# Fitting a minibinder to a DUF4399 domain

A methionine on a loop marked one side of the binding site on the target, a DUF4399 domain-containing protein from the Bacteroidota/Chlorobiota group. A 74-residue minibinder met this methionine and several histidines with its first helix, while its N-terminal loop lay beside a target strand. All structures and binding outcomes were computed, not measured.

Target: MKFVLPLLAAISLFSAACRQEASSPETPAAADTVRVYFITPVDGDTVRSPVTIQMGVEGVRLAPAGTMEEGTGHLHILIDTDFIAPGQVIPNDSLHRHYGTGAAEATLELPAGPHTLRLQLADGAHIALEGDAYRDEIQIVVVK

Starting binder: GDDDNDYYSAEEYVADALRYLMQMREQGTSRAKVREMLEKLRRYFGEQMPGADREMFEREFREFEREVFSAAAQ

Here is the predicted structure of the unmutated complex.
Amino acid sequence: MKFVLPLLAAISLFSAACRQEASSPETPAAADTVRVYFITPVDGDTVRSPVTIQMGVEGVRLAPAGTMEEGTGHLHILIDTDFIAPGQVIPNDSLHRHYGTGAAEATLELPAGPHTLRLQLADGAHIALEGDAYRDEIQIVVVK
Amino acid sequence: GDDDNDYYSAEEYVADALRYLMQMREQGTSRAKVREMLEKLRRYFGEQMPGADREMFEREFREFEREVFSAAAQ
Repeated sequence: MKFVLPLLAAISLFSAACRQEASSPETPAAADTVRVYFITPVDGDTVRSPVTIQMGVEGVRLAPAGTMEEGTGHLHILIDTDFIAPGQVIPNDSLHRHYGTGAAEATLELPAGPHTLRLQLADGAHIALEGDAYRDEIQIVVVK
Repeated sequence: GDDDNDYYSAEEYVADALRYLMQMREQGTSRAKVREMLEKLRRYFGEQMPGADREMFEREFREFEREVFSAAAQ
């Protein structure tokens, strides 16, 4: 009764090599259900400054910047400026806020008036990830 | 107005990125891909860094290049 051992070993060895190079047709199911989003405020909200922001992620894990691990990233909030193109570094400045501890909570001081807030997930090198699943956008009004 | 809970200096931002690239190299990412990403970071930091931080970033990038692209690494 020996056919069980040879069968299992042979199948495992040959299957792994093909999967690595073909950009696998078996895209991880988590990638199909990935979502980053603002929990609060929501689109259309009127809020006071400082604005407390809570953000959510699904199908990806938040990790500190500098972490190289598949399925992870960290969040940036972009204030009144467009998304950074996929594959480019997200700036670290007054309009591009960085939550590099892997935080999902932020506090922003914003002047009164309308603002567009954009959420963008980046890898550990601060490179913007590709796809609408890795970004979100809301418009809010800040009152004093 | 800024978020005080997650402030990152220019030094920390660069260090994060270089630590990521080193991990890519350690995990077998091709030299060409690591160089491509390094050049994106160099371009960004070369354009965004004030003069005081520029010397620091140039030093960090030169040290990384020596470690990754030395003759032994080619």

Each trial made substitutions in the parent, the best binder design up to that point.

## Trial 1: G1Q and D6E

In the binder's N-terminal loop, G1 grazed target E109, and D6 hydrogen-bonded to target T101 and the G100 backbone. When G1Q and D6E were introduced, the predicted complex was about as tight, and the parent stayed. Q1 made no lasting contact, while E6 packed against target Y99 and T101, perhaps offsetting the lost bonds.

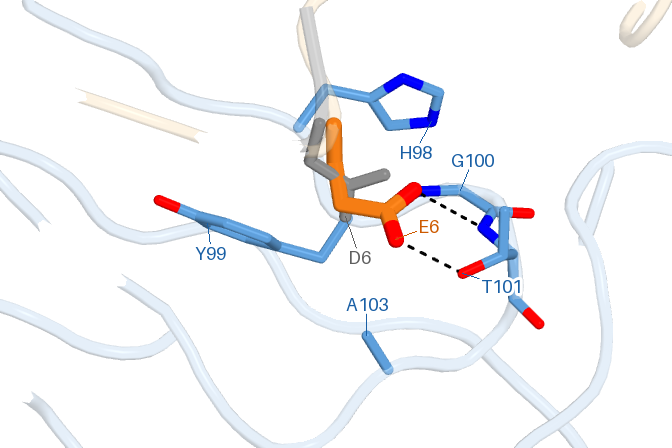
D6E near target Y99, G100 and T101, with the old binder overlaid on the new pose (old side chain gray, new orange, target blue). Each close-up shows one of several predicted models, with close polar atoms joined by dashes; the description keeps to bonds found in a majority of the models.

## Trial 2: D6G and Y8I

Binder D6 bonded to target G100 and T101, while Y8 lay against target H98 and G100. The sequence containing D6G and Y8I was predicted to bind more tightly and became the parent.

G6 formed a backbone-to-backbone hydrogen bond with target H98. I8 retained the H98 packing and a backbone bond to target N92, and binder N5 and Y7 gained bonds to target R97. Glycine's flexibility may have let the loop settle along the strand, although neither substitution was tested alone.

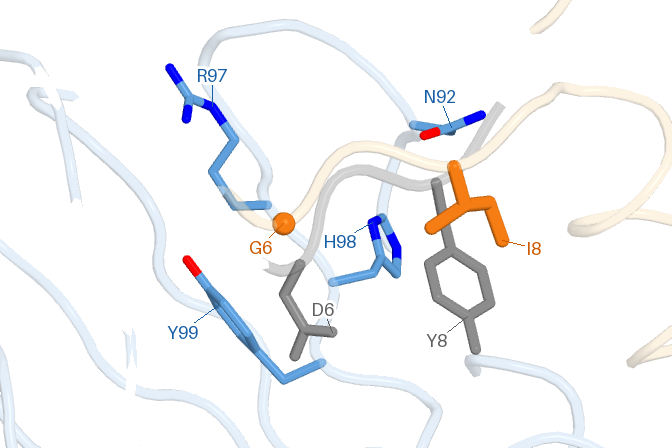
D6G and Y8I near target N92, R97 and H98, with the old binder overlaid on the new pose.

## Trial 3: D16E and T29I

D16, in helix 1, touched target A65 and hydrogen-bonded to H126; binder loop residue T29 brushed target M68. D16E with T29I probably made little difference to modelled binding and was not kept. The longer E16 added a bond to target H98, and I29 packed against M68, so extra contacts did not guarantee a gain.

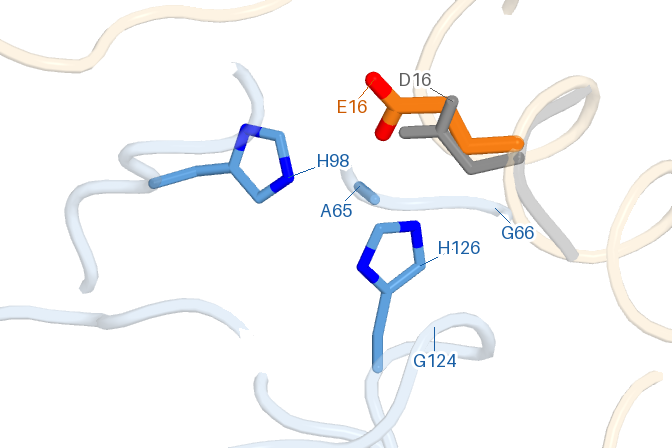
D16E beside target A65, H98 and H126.

## Trial 4: M24P and Q48Y

M24, in helix 1, rested on target M68. Q48, in helix 2, bonded to the target V89 backbone and touched P91. The predicted affinity of the M24P/Q48Y variant came out behind the parent's. P24 still met M68, but Y48 had no stable partner. Proline may have strained the helix, and tyrosine may have been too bulky.

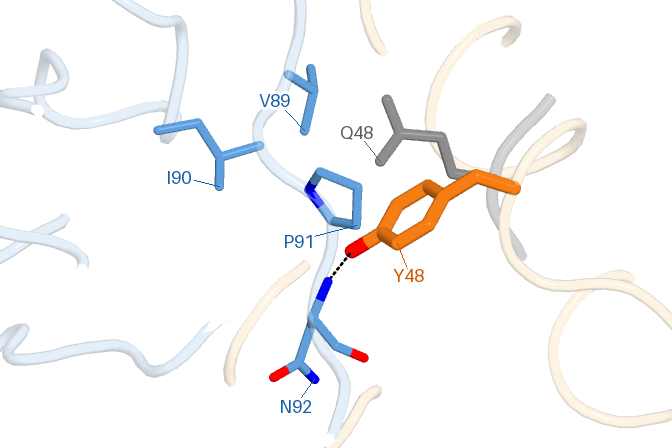
Q48Y beside target V89 and P91.

## Trial 5: N5S and E63A

The backbone of binder N5 bonded to target R97, while E63, in helix 3, had no regular target contact. The N5S/E63A variant was predicted to be better able to bind and became the parent. S5 kept the same bond and A63 stayed off the interface, so the contacts did not explain the gain.

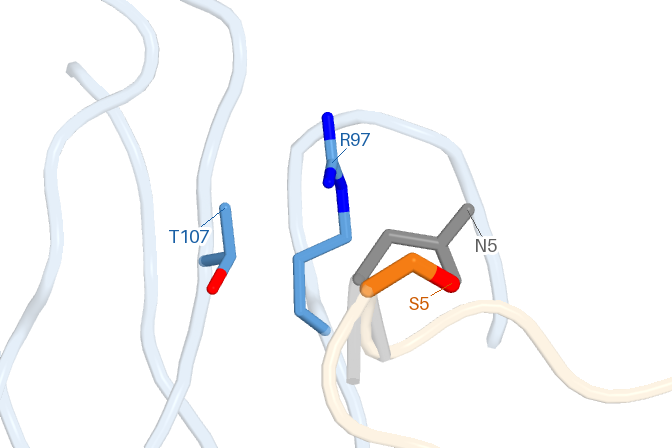
N5S beside target R97 and T107.

## Trial 6: S5Y and Q48L

Binder S5 held the backbone bond to target R97, and Q48 met target V89 and P91. With S5Y and Q48L introduced, the modelled complex was tighter, and both were carried forward.

Y5 kept that bond and added packing against target T107 and E109. L48 lay against V89 and P91, and binder L41 gained contact with target A125. A ring covering the strand and a leucine matching a nonpolar patch could each have helped.

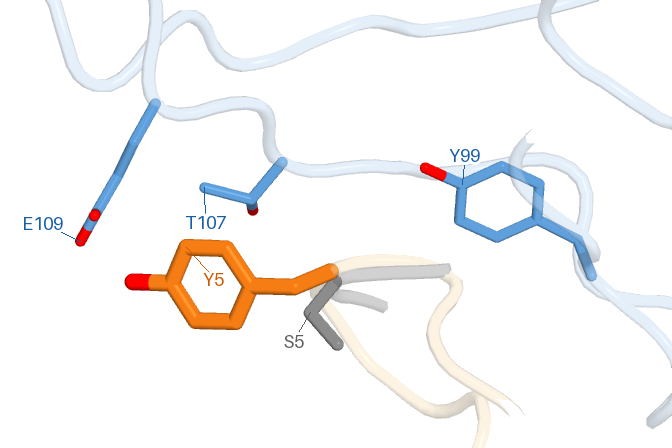
S5Y beside target Y99, T107 and E109.

## Trial 7: D16E and T29I

In the new parent, D16 still met target A65 and H126, and T29 skimmed target M68. This time the sequence containing D16E and T29I was predicted to bind more loosely. Both residues made the same contacts as in trial 3, and binder K40 reached target I127, but L48 lost target V89. The pair may have disturbed the newly acquired leucine packing.

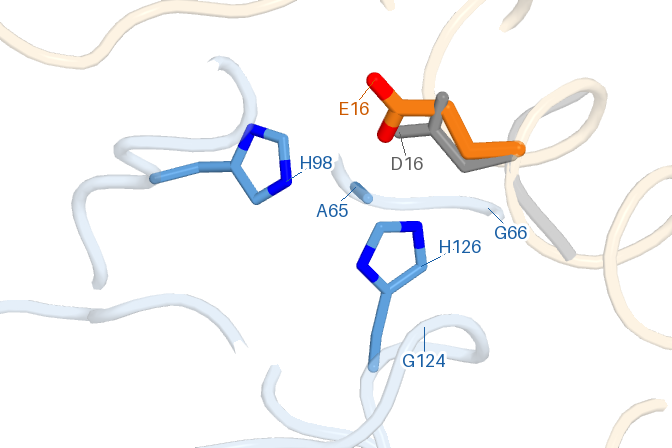
D16E near target A65, H98 and H126.

## Trial 8: D2P and D16E

Binder loop residue D2 hydrogen-bonded to target H98 and the G100 backbone, and D16 to target H126. D2P with D16E greatly impaired predicted binding. P2 had no stable contact, while E16 again reached H98. Despite some new packing elsewhere, binder D4 and Y7 lost their bonds to target T107 and R97, respectively, suggesting that the loop had loosened.

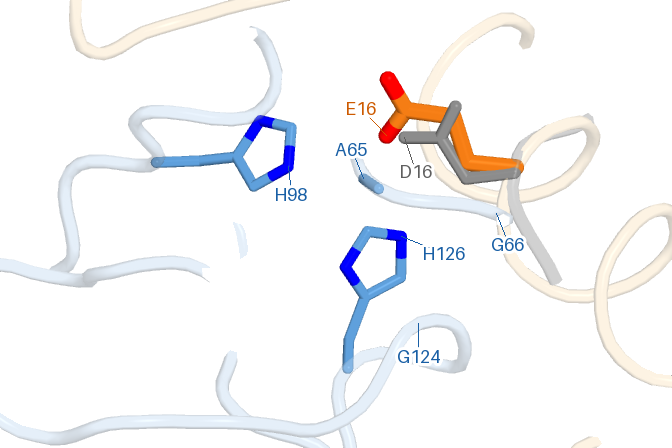
D16E with target A65, H98 and H126.

## Trial 9: M24H and L48S

Binder M24 lay against target M68, and L48 against target V89 and P91. The computed affinity of the M24H/L48S variant fell behind the parent's. H24 still touched M68, but S48 disengaged and binder Y7 lost its bond to target R97. Serine was probably too small and polar for the patch leucine had covered.

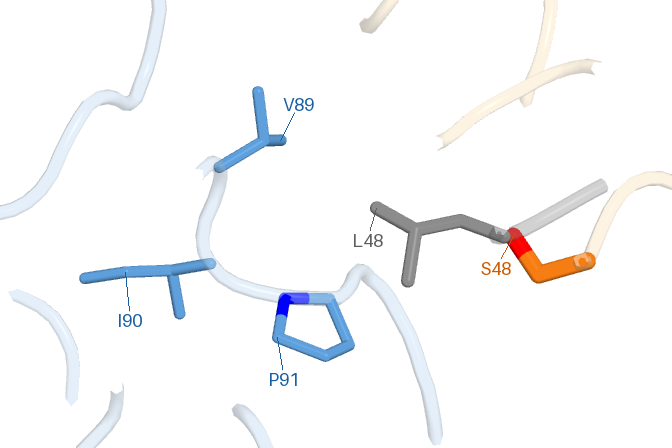
L48S beside target V89, I90 and P91.

## Trial 10: Y13S and Y44Q

Y13, in helix 1, nestled among target H76, N92, H98 and H126 and bonded to the I90 backbone. Y44, in helix 2, covered target Q88 and V89. The Y13S/Y44Q variant was expected to be less able to bind. S13 only grazed N92 and H126, whereas Q44 kept its packing and added bonds to the target G87 and V89 backbones. Losing the Y13 ring was therefore the likelier cause.

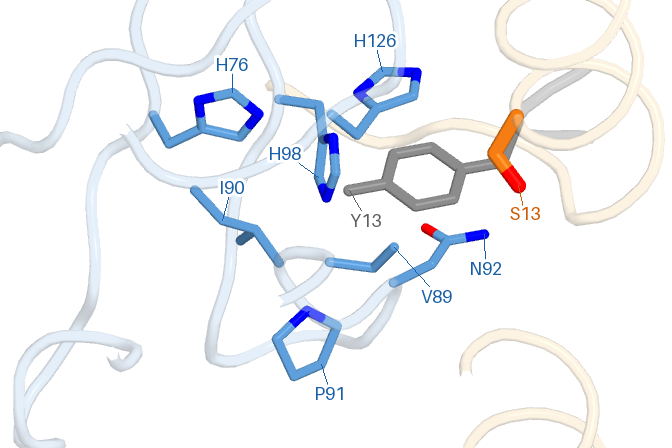
Y13S among target H76, N92, H98 and H126.

## Trial 11: S9M and Q23N

Binder loop residue S9 lightly touched target N92. Q23, in helix 1, packed against target M68 and bonded to its backbone. When S9M and Q23N were introduced, the predicted complex was far weaker. M9 remained marginal, the shorter N23 bonded to the target G66 backbone instead, and binder D4, Y5 and Y7 lost strand contacts. The switch of partner may have shifted the binder.

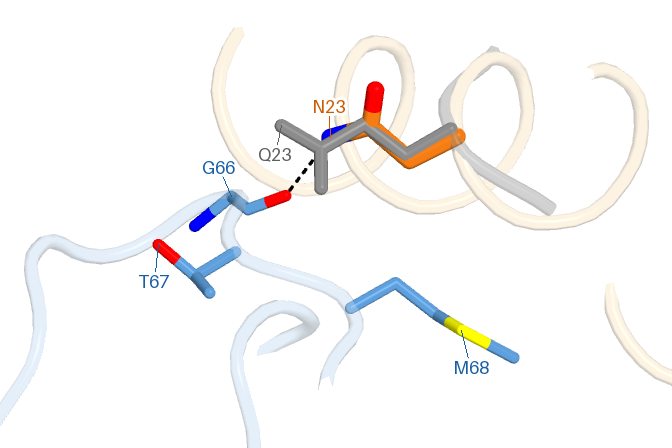
Q23N beside target G66, T67 and M68.

## Trial 12: G1Q and K40I

Binder G1 had no lasting partner, and K40, in helix 2, bonded to the target G87 backbone. The sequence containing G1Q and K40I was predicted to bind about as tightly, so the parent stayed. Neither new residue engaged the target, suggesting that the lysine's bond contributed little.

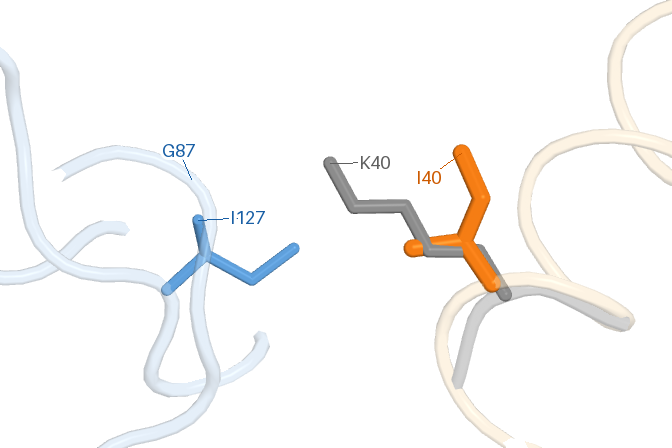
K40I near target G87 and I127.

## Trial 13: Y13R and Y44K

Binder Y13 sat among the target histidines, and Y44 on target Q88 and V89. Y13R with Y44K sharply impaired computed binding. The complex could not be modelled reliably, leaving the new contacts unknown. Flexible, positively charged side chains were probably poor replacements for the rings.

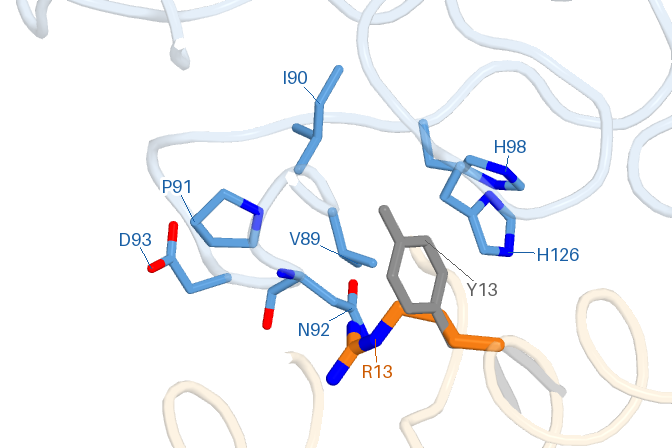
Y13R near target N92, H98 and H126, with the variant overlaid on the parent's pose.

## Trial 14: I8D and Y20Q

Binder I8 rested on target H98. Y20, in helix 1, bridged two target loops, G66 to M68 and D123 to A125. The predicted affinity of the I8D/Y20Q variant came out far behind the parent's. No trustworthy binding arrangement emerged, plausibly because both substitutions removed nonpolar packing surface.

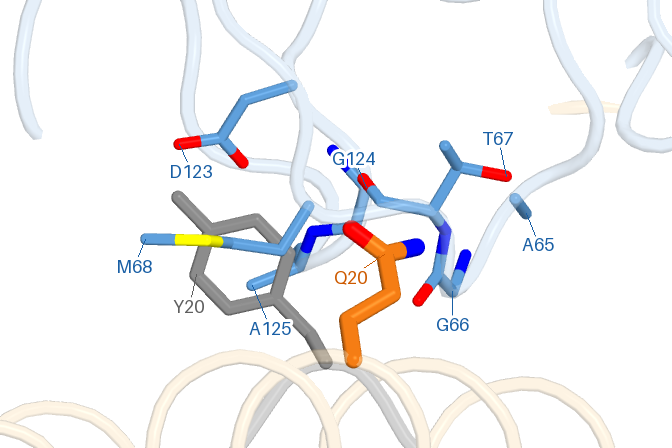
Y20Q near target G66, M68 and A125, with the variant overlaid on the parent's pose.

## Trial 15: D2E and M24G

Binder D2 bonded to target H98 and G100, and M24 leaned on target M68. The D2E/M24G variant was predicted to be much less able to bind. E2 held no contact, and G24 scarcely reached M68. Glycine may have both left a gap and destabilized helix 1.

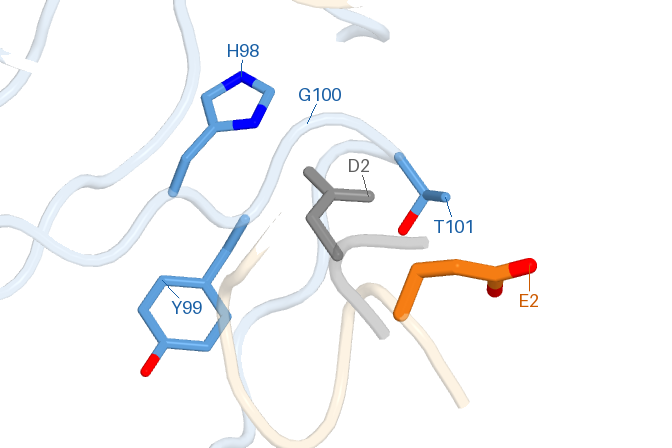
D2E near target H98 and G100.

## Trial 16: D2H and L48I

Binder D2 engaged target H98 and G100, while L48 covered target V89 and P91. With D2H and L48I introduced, the modelled complex was about as tight, and the parent stayed. H2 lost the aspartate's contacts, and I48 kept only P91. The D2 bonds thus seemed dispensable, pointing to M24G in trial 15 and to proline's rigidity or D16E in trial 8.

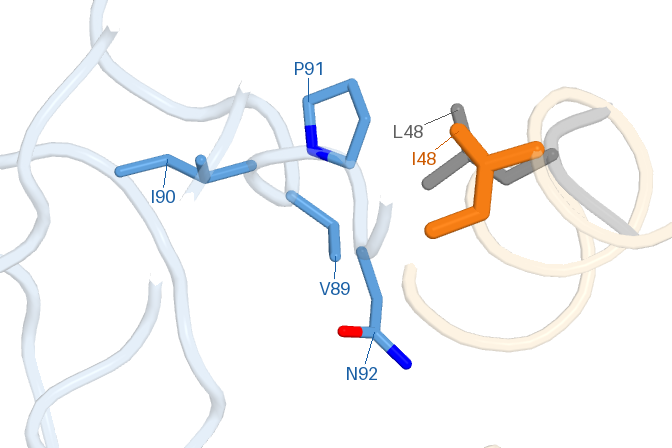
L48I beside target V89 and P91.

## Trial 17: Y7K and L41S

Binder Y7 packed against and bonded to target R97, while L41, in helix 2, touched target A125 and I127. The sequence containing Y7K and L41S was predicted to bind far more loosely. Neither new residue held a contact, and binder D4 and Y5 lost their strand bonds, although binder D3 formed a salt bridge with R97. Repulsion between lysine and arginine and the loss of leucine packing were both plausible causes.

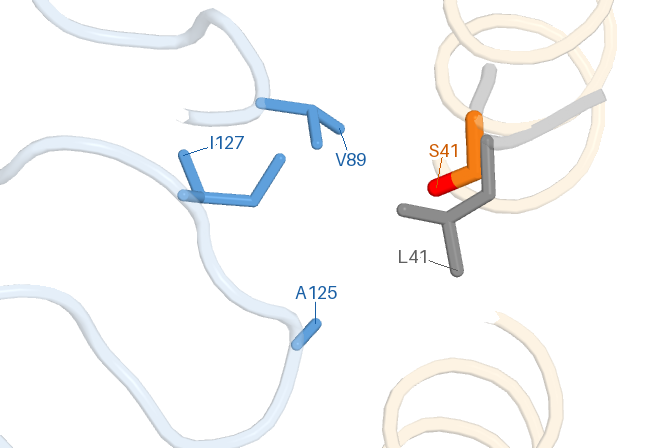
L41S near target V89, A125 and I127.

## What this target wants from a binder

The best design came from trial 6. It carried N5Y, D6G, Y8I, Q48L and E63A, had a confidently modelled interface, and was predicted to bind far better than the start.

Final binder: GDDDYGYISAEEYVADALRYLMQMREQGTSRAKVREMLEKLRRYFGELMPGADREMFEREFRAFEREVFSAAAQ

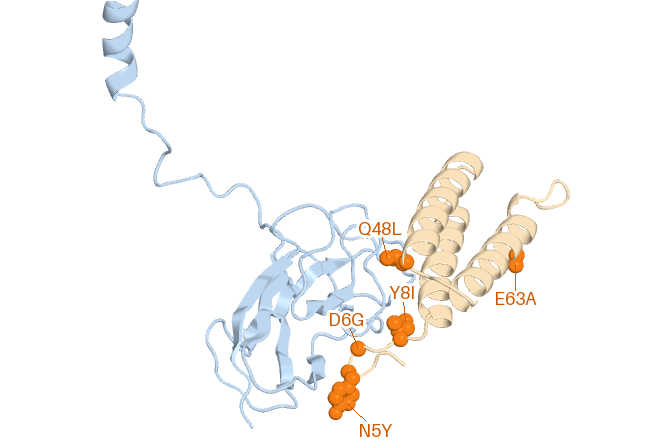
The final complex, with the target pale blue, the binder pale orange and side chains that differ from the start as orange spheres.

The predictions favored a binder loop whose backbone bonded to target R97, H98 and T107, with glycine at 6, tyrosines at 5 and 7, and isoleucine at 8. In helix 1, they favored Y13 among the target histidines, Y20 across two target loops, and Q23 and M24 against target M68. In helix 2, they favored aliphatic side chains at 41, facing target A125 and I127, and at 48, facing target V89 and P91.

Because substitutions came in pairs, these preferences remain inferences. The predictions argued against replacing the rings at binder positions 7, 13 and 20 with polar or charged side chains, shortening 23, placing proline or glycine at 24, or using serine at 41 or 48. Glutamate at 16 never accompanied a predicted gain, despite its added hydrogen bond.